Side-chain changes in a minibinder for a phage terminase small subunit

Target, the P27 family phage terminase small subunit from Ruthenibacterium lactatiformans: MASVREIKADLETQLKAKGADTPTFKAMLDDYMFFYQQMKKAQADVRKNGLMVDAVSAAGKKYKKQNDCAKLAVLYNQRMLDILKQMGLTTERVQTPDDDGNL

Starting binder, 90 residues: MTLEELLEKLEEKYERLMERAKRKYTTIMSFQIDMLLEIVIFAVASGGEDDPEEAYKKAMSVVEEALKNIDDDPDARILRRLFRWFLEDD

The predicted pose of the binder on its target:
């Protein structure tokens, strides 16, 4: 799997190749890398604290709830996908009749 | 089955899923898919459940609930499809 450094360099190369190495697209790349780091922080929280964390209700009672960082990681990944589309980059390869079922 | 055995099985399934994803998705999208699948593996490893099968089910339930909280838009469908595929038994 490609490293994050390789992905950033690939995005920079693709933007330059399409003549889109402008300040606007550079800001989009910066946003992509920002959300990547937020996603990594959310993943680290899940690894450290697990899936269920302590919480306190409005009434002051302690209870267990799902670790919100799992939801945040999914949300940040969705934001990164949105940015790829805004940069005009594709997520799927050229469609073929060959399909792996659910993918 | 032990937790170590479950984690080894999940990593084998993860590798098969990533090989399939690389055929359908670009390198950049495959990178993002990889990051999401790691959340499941981390969740099982850190779940604190004595029974490995219950740890697995609990981790999957958390991921599914997280997916329900995302707006139903075309971009989210890719993520939902991948998690459904990962959740299916071999």
């Amino acid at each position: 799997m490609a490293s994050v450094r390789e992905i950033k360099a690939d995005l920079e190369t693709q933007l330059k190749a399409k003549g889109a190495d402008t300040p606007t697209f550079k800001a989009m790349l910066d946003d992509y890398m920002f959300f990547y780091q937020q996603m990594k922080k959310a993943q680290a929280d899940v690894r450290k604290n697990g899936l269920m964390v302590d919480a306190v209700s409005a009434a002051g009672k302690k209870y267990k709830k799902q670790n919100d960082c799992a939801k945040l990681a999914v949300l940040y990944n969705q934001r990164m996908l949105d940015i790829l589309k805004q940069m005009g980059l594709t997520t799927e390869r050229v469609q073929t009749p060959d399909d792996d079922g659910n993918l | 089955m032990t937790l170590e055995e479950l984690l080894e099985k999940l990593e084998e399934k993860y590798e098969r899923l990533m090989e399939r994803a690389k055929r359908k998705y670009t390198t950049i999208m495959s990178f993002q898919i990889d990051m999401l699948l790691e959340i499941v593996i981390f969740a099982v490893a850190s779940g604190g459940e004595d029974d490995p099968e219950e740890a697995y089910k609990k981790a999957m339930s958390v991921v599914e609930e997280a997916l329900k909280n995302i707006d139903d838009d075309p971009d989210a469908r890719i993520l939902r499809r991948l998690f459904r595929w990962f959740l299916e038994d071999d």

The binder's second helix lies across the target's helices, from Ile7 and Leu11 past Tyr32 and Gln43 to Val74 and Leu84. Its third helix sits near the target's Leu51, while its first and fourth meet the target's tail, Thr90 to Leu103. Every structure and binding outcome here is computed, not measured. Each mutant is made from the baseline, the best design so far, and compared with it.

The first mutant is Asp34Val, in helix 2, where the aspartate rests against the target's Met1. Predicted affinity falls, and the baseline stays. The modelled pose is too uncertain to say what the valine touches or why it fares worse.

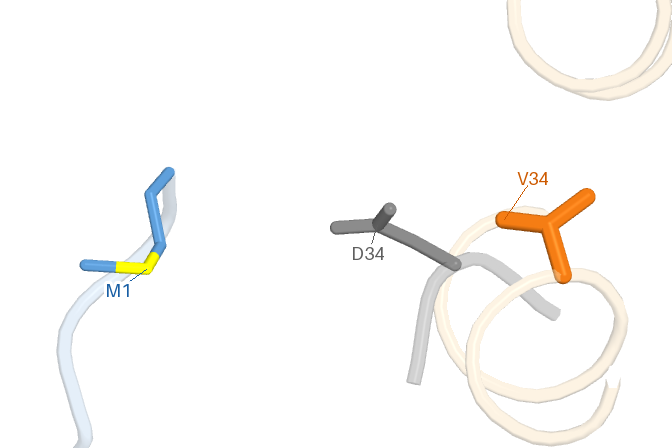
Asp34Val beside the target's Met1, with the old side chain gray, the new one orange and target residues blue. Throughout, dashed lines are the polar contacts of just the one model drawn; the discussion ignores those that don't recur across predictions.

Ile28Val and Lys58Leu come together. Ile28, in helix 2, touches the target's Ile7, Leu11 and Leu84; Lys58, in helix 3, only grazes its Leu51. Predicted affinity rises sharply, and this becomes the baseline. Val28 keeps the target's Leu11 and Leu84, while Leu58 settles against its Leu51 and Met52. Leucine plausibly suits that nonpolar patch better than a charged lysine, but neither change can be credited alone.

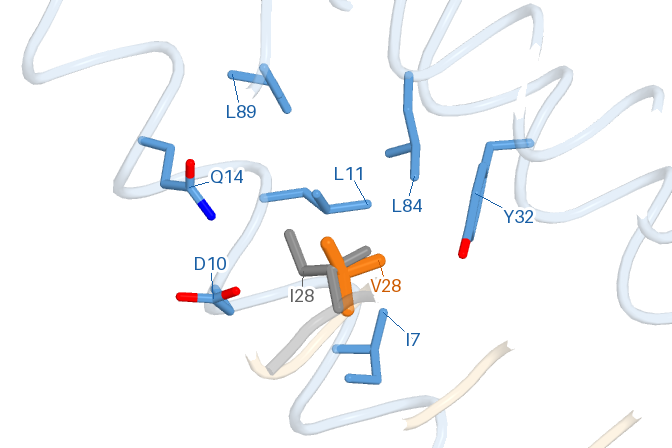
Ile28Val among the target's Ile7, Leu11, Tyr32 and Leu84.

Ile70Lys alters the loop after helix 3, where the isoleucine lies against the target's Gln78. Predicted affinity falls, so Ile70 stays. The lysine leaves that contact for a salt bridge with the target's Asp82. Exposed charge pairs compete with water, and this one may not repay the lost packing.

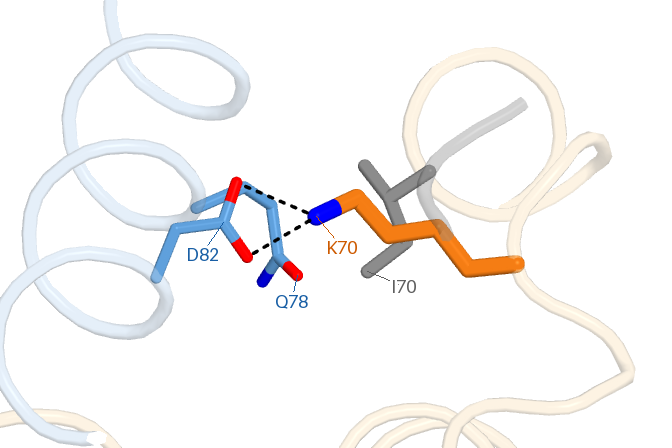
Ile70Lys with the target's Gln78 and Asp82, the old binder overlaid on the new pose.

In helix 2, Met35Ile replaces a residue that touches the target's Met39 and hydrogen-bonds through its backbone to the target's Gln43. The fall in predicted affinity is large, and the change is dropped. Isoleucine keeps both contacts and adds the target's Tyr36, but binder Phe31 loses the target's Val4. A side chain branched near the backbone may fit less easily here than flexible methionine.

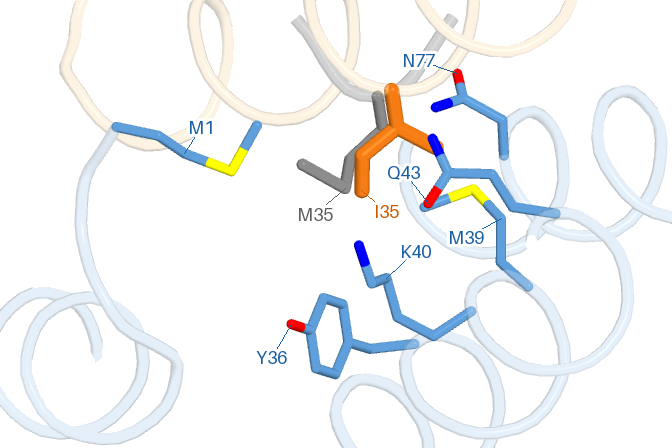
Ile35 in place of Met35, near the target's Tyr36, Met39 and Gln43.

Ala21Gly removes a methyl group in helix 1 that just brushes the target's Leu103. Predicted affinity falls, and alanine is retained. Glycine has no lasting target contact. Its flexibility may loosen the end of the helix that meets the target's tail.

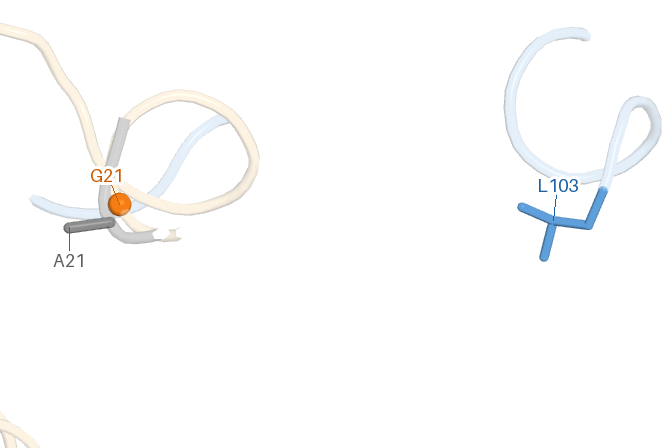
Ala21Gly next to the target's Leu103.

Nearby, Arg23Gln replaces the binder's salt-bridge partner for the target's Asp100. Predicted affinity holds about level, and the baseline stands. Glutamine makes only a glancing contact with the target's Arg93, which suggests that the bridge contributes little overall.

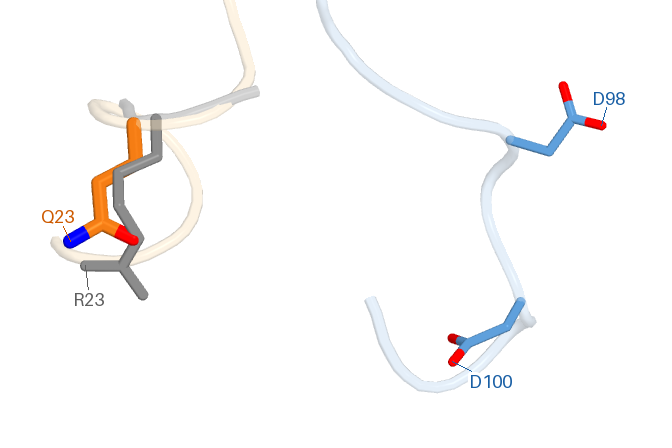
Arg23Gln with the target's Asp98 and Asp100.

Arg81Leu is in helix 4, where the arginine hydrogen-bonds to the backbone of the target's Asn102 and Leu103 and leans on the latter. Predicted affinity is essentially unchanged, and Arg81 stays. Leucine makes no consistent target contact, so those bonds to the chain's end appear dispensable.

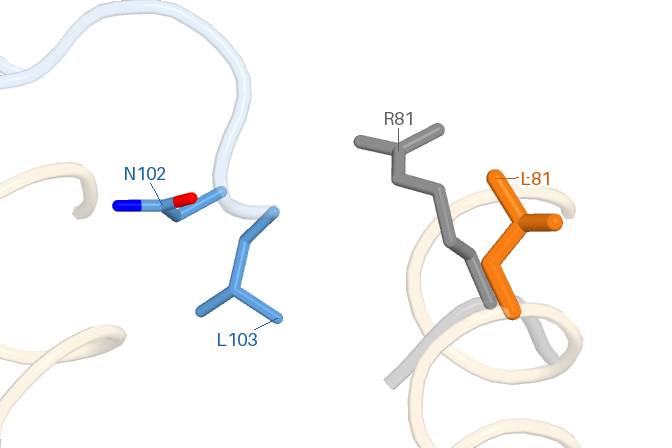
Arg81Leu by the target's Asn102 and Leu103.

The next mutant pairs Arg23Lys with Ile70Lys, at the residues that bridge to the target's Asp100 and touch its Gln78, respectively. Predicted affinity falls, and neither is kept. Lys23 scarcely reaches the target's Arg93, and Lys70 again pairs with its Asp82. Since Ile70Lys is unfavorable alone, it is the likelier cause.

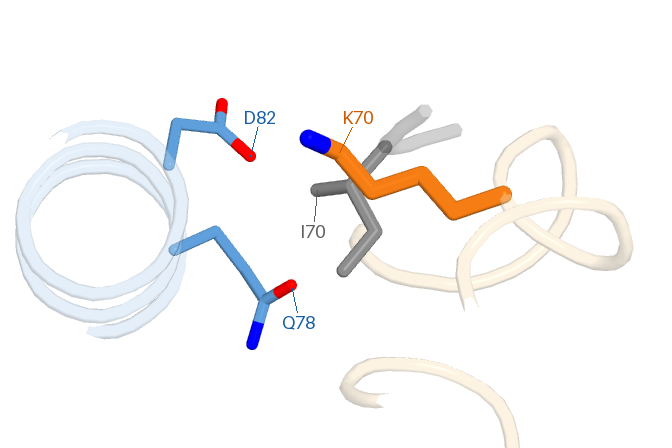
Ile70Lys near the target's Gln78 and Asp82, with the old binder superposed on the new pose.

Lys22Glu reverses a charge in helix 1, at a residue whose backbone hydrogen-bonds to the target's Arg93. The baseline stays, as predicted affinity falls. The bond survives, so it does not explain the result. Added negative charge may be unwelcome near the target's aspartate-rich tail.

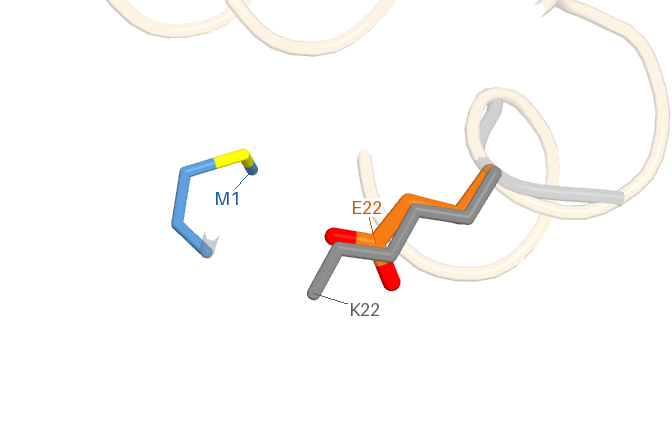
Lys22Glu and the target's Met1.

Arg81Asn returns to the arginine that holds the target's Asn102 and Leu103. Predicted affinity falls, and the change is discarded. Asparagine loses those contacts, but so does leucine, without a predicted cost. The difference may lie in asparagine's weaker tendency to form a helix; binder Gln32 and Leu79 also lose the target's Leu81.

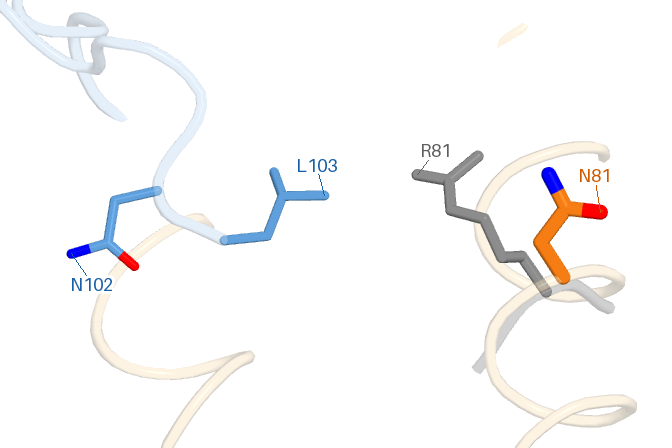
Arg81Asn beside the target's Asn102 and Leu103.

Phe42Ile exchanges an aromatic ring in helix 2 that lies on the target's Gln43 and Arg47. Predicted affinity rises, giving a new baseline. Isoleucine keeps both contacts and adds the target's Val46. A compact aliphatic side chain probably fits this helix face better than a broad ring.

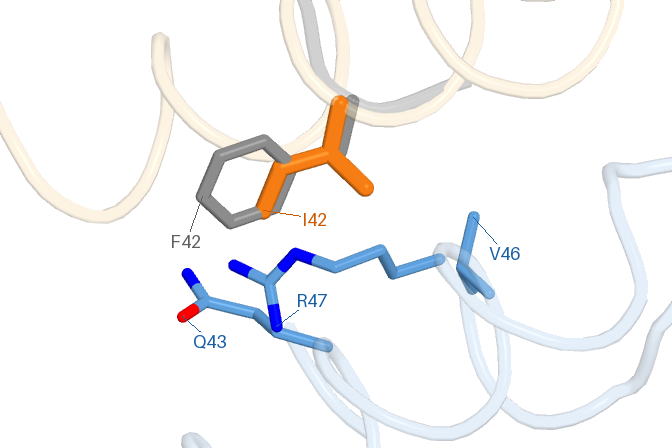
Phe42Ile against the target's Gln43, Val46 and Arg47.

Ile70Tyr is combined with Ile78His. Ile70 touches the target's Gln78, and Ile78, in helix 4, skims its Thr91 and Glu92. Predicted affinity falls, so both isoleucines remain. Tyr70 keeps its contact and hydrogen-bonds to the target's Arg79, while His78 bonds to its Glu92. These polar bonds may not repay the cost of shedding water, though the two changes cannot be separated.

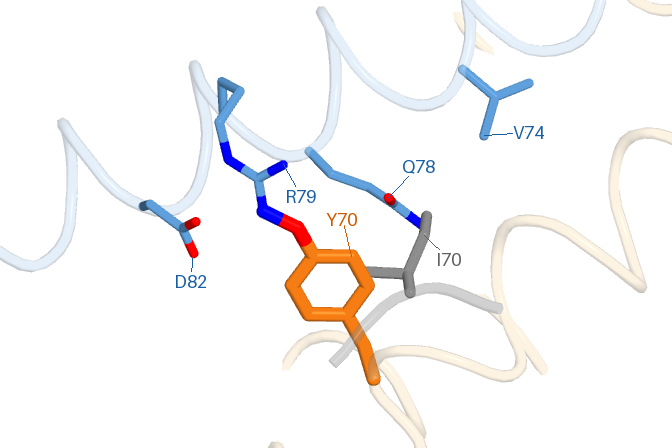
Ile70Tyr with the target's Val74, Gln78, Arg79 and Asp82.

Leu82Ala shortens a helix 4 side chain that sits against the target's Leu103. Predicted affinity rises, and the mutant becomes the baseline. Alanine hardly touches that leucine and no contact is gained elsewhere, so the contacts do not explain the improvement. The target's tail may simply have more room.

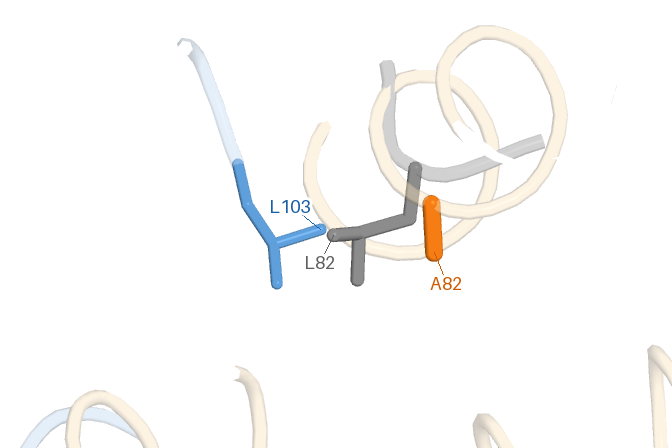
Leu82Ala near the target's Leu103.

Ser30Lys and Ala43Phe both lie in helix 2, where Ser30 grazes the target's Met1 and Ala43 touches its Leu51. Predicted affinity falls, and the pair is set aside. Phe43 reaches the target's Val46, Leu51, Ala70 and Val74, but Lys30 approaches its like-charged Arg93. Binder Tyr25 and Gln32 lose backbone hydrogen bonds to the target's Arg93 and Asn77, respectively. Repulsion, crowding or both could be responsible.

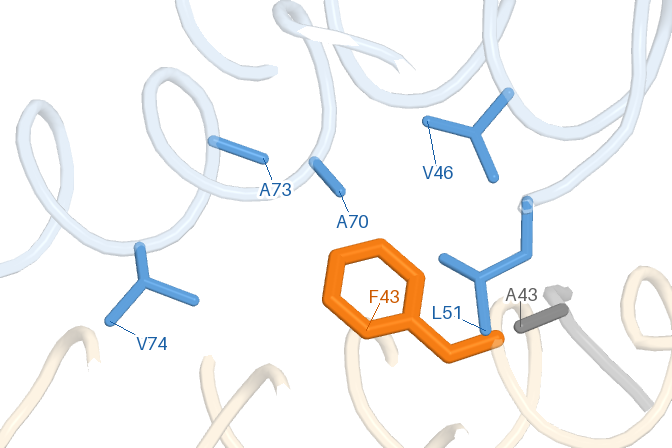
Ala43Phe among the target's Val46, Leu51, Ala70, Ala73 and Val74.

Leu36Ser changes a helix 2 residue in light contact with the target's Val74 and Asn77. Predicted affinity falls, leaving leucine in place. Serine hydrogen-bonds to that asparagine, while binder Arg23 and Lys24 lose contacts with the target's tail. Leucine's nonpolar bulk and helix preference may be worth more than the new bond.

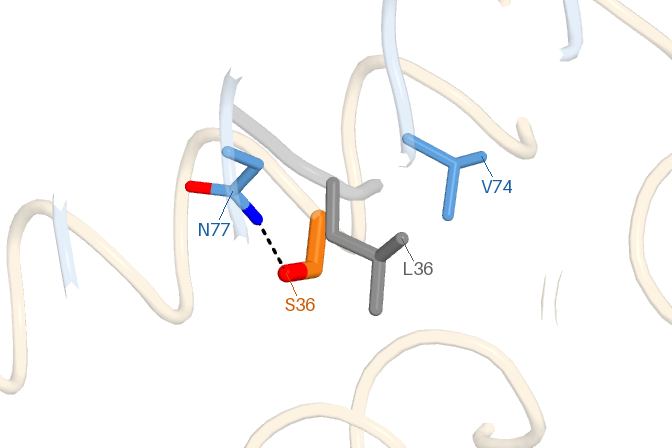
Leu36Ser by the target's Val74 and Asn77.

Ala66Phe enlarges a helix 3 residue that nestles against the target's Lys71 and Val74. Predicted affinity falls steeply, and Ala66 is kept. The ring touches the target's Val74 and Gln78, but binder Leu58 loses the target's Leu51, and binder Lys22 and Arg23 lose their bonds to the tail. Such widespread losses suggest that the ring pushes the binder out of position.

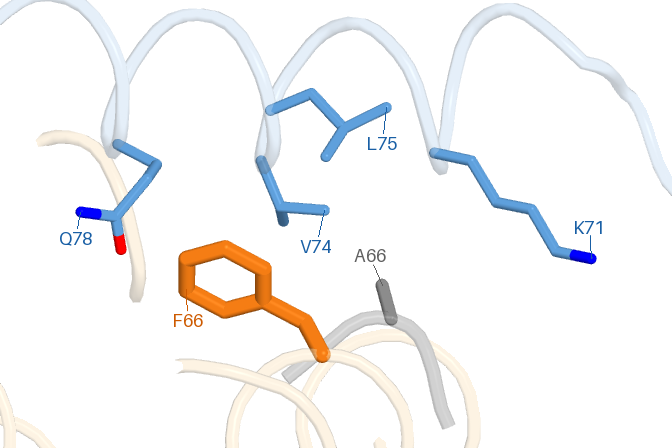
Ala66Phe with the target's Lys71, Val74, Leu75 and Gln78.

Ile42Leu swaps isomers at the residue touching the target's Gln43, Val46 and Arg47. Predicted affinity barely moves, and Ile42 stays. Leucine gives up the target's Val46, while binder Ser46 gains hydrogen bonds to the backbone of the target's Arg47 and Gly50. Aliphatic character may therefore matter more here than any one contact.

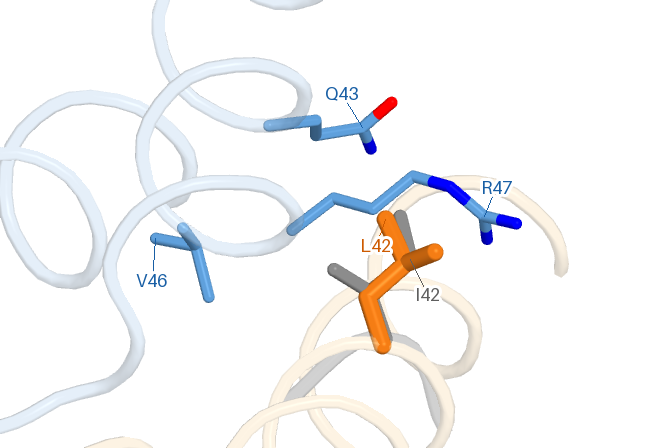
Ile42Leu against the target's Gln43, Val46 and Arg47.

The best design carries Ile28Val, Phe42Ile, Lys58Leu and Leu82Ala. Its predicted affinity is far above that of the start, and its interface is modelled with confidence.

Final binder: MTLEELLEKLEEKYERLMERAKRKYTTVMSFQIDMLLEIVIIAVASGGEDDPEEAYKLAMSVVEEALKNIDDDPDARILRRAFRWFLEDD

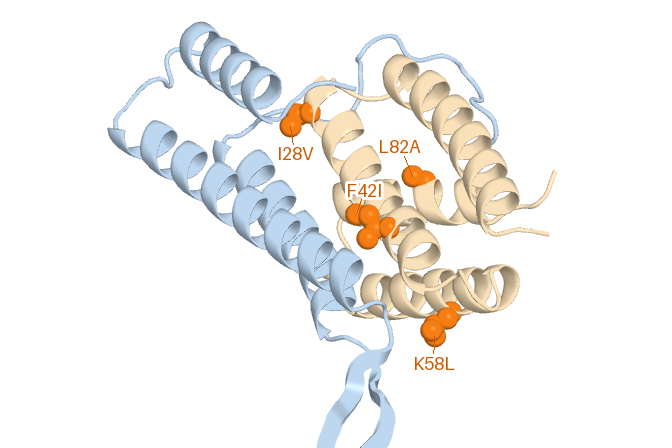
The final complex, with the target pale blue, the binder pale orange and the changed side chains as orange spheres.

For this target, the predictions favor a largely nonpolar helix 2 face. Binder Val28, Met29 and Phe31 cover the target's Leu11, Leu84, Leu81, Ile7 and Tyr36. Position 35 prefers methionine to isoleucine against the target's Met39, position 36 leucine to serine, and position 42 isoleucine or leucine to phenylalanine. In helix 3, leucine at 58 meets the target's Leu51 and Met52, though its benefit is seen only together with Val28. Small alanine suits 66, opposite the target's Val74, and also 82, while isoleucine suits 70.

The modelled polar anchors are binder Gln32, bonded to the target's Tyr32 and Asn77, and binder Lys24 to Thr26, bonded along the target's Thr90 to Arg93; none of these binder residues is varied here. The charges at binder 23 and 81 appear optional. The predictions argue most strongly against a large ring at 66 and isoleucine at 35. They also disfavor glycine at 21, glutamate at 22, asparagine at 81 and, with less structural support, valine at 34, along with trading nonpolar side chains at 36 or 70 for a new hydrogen bond or salt bridge.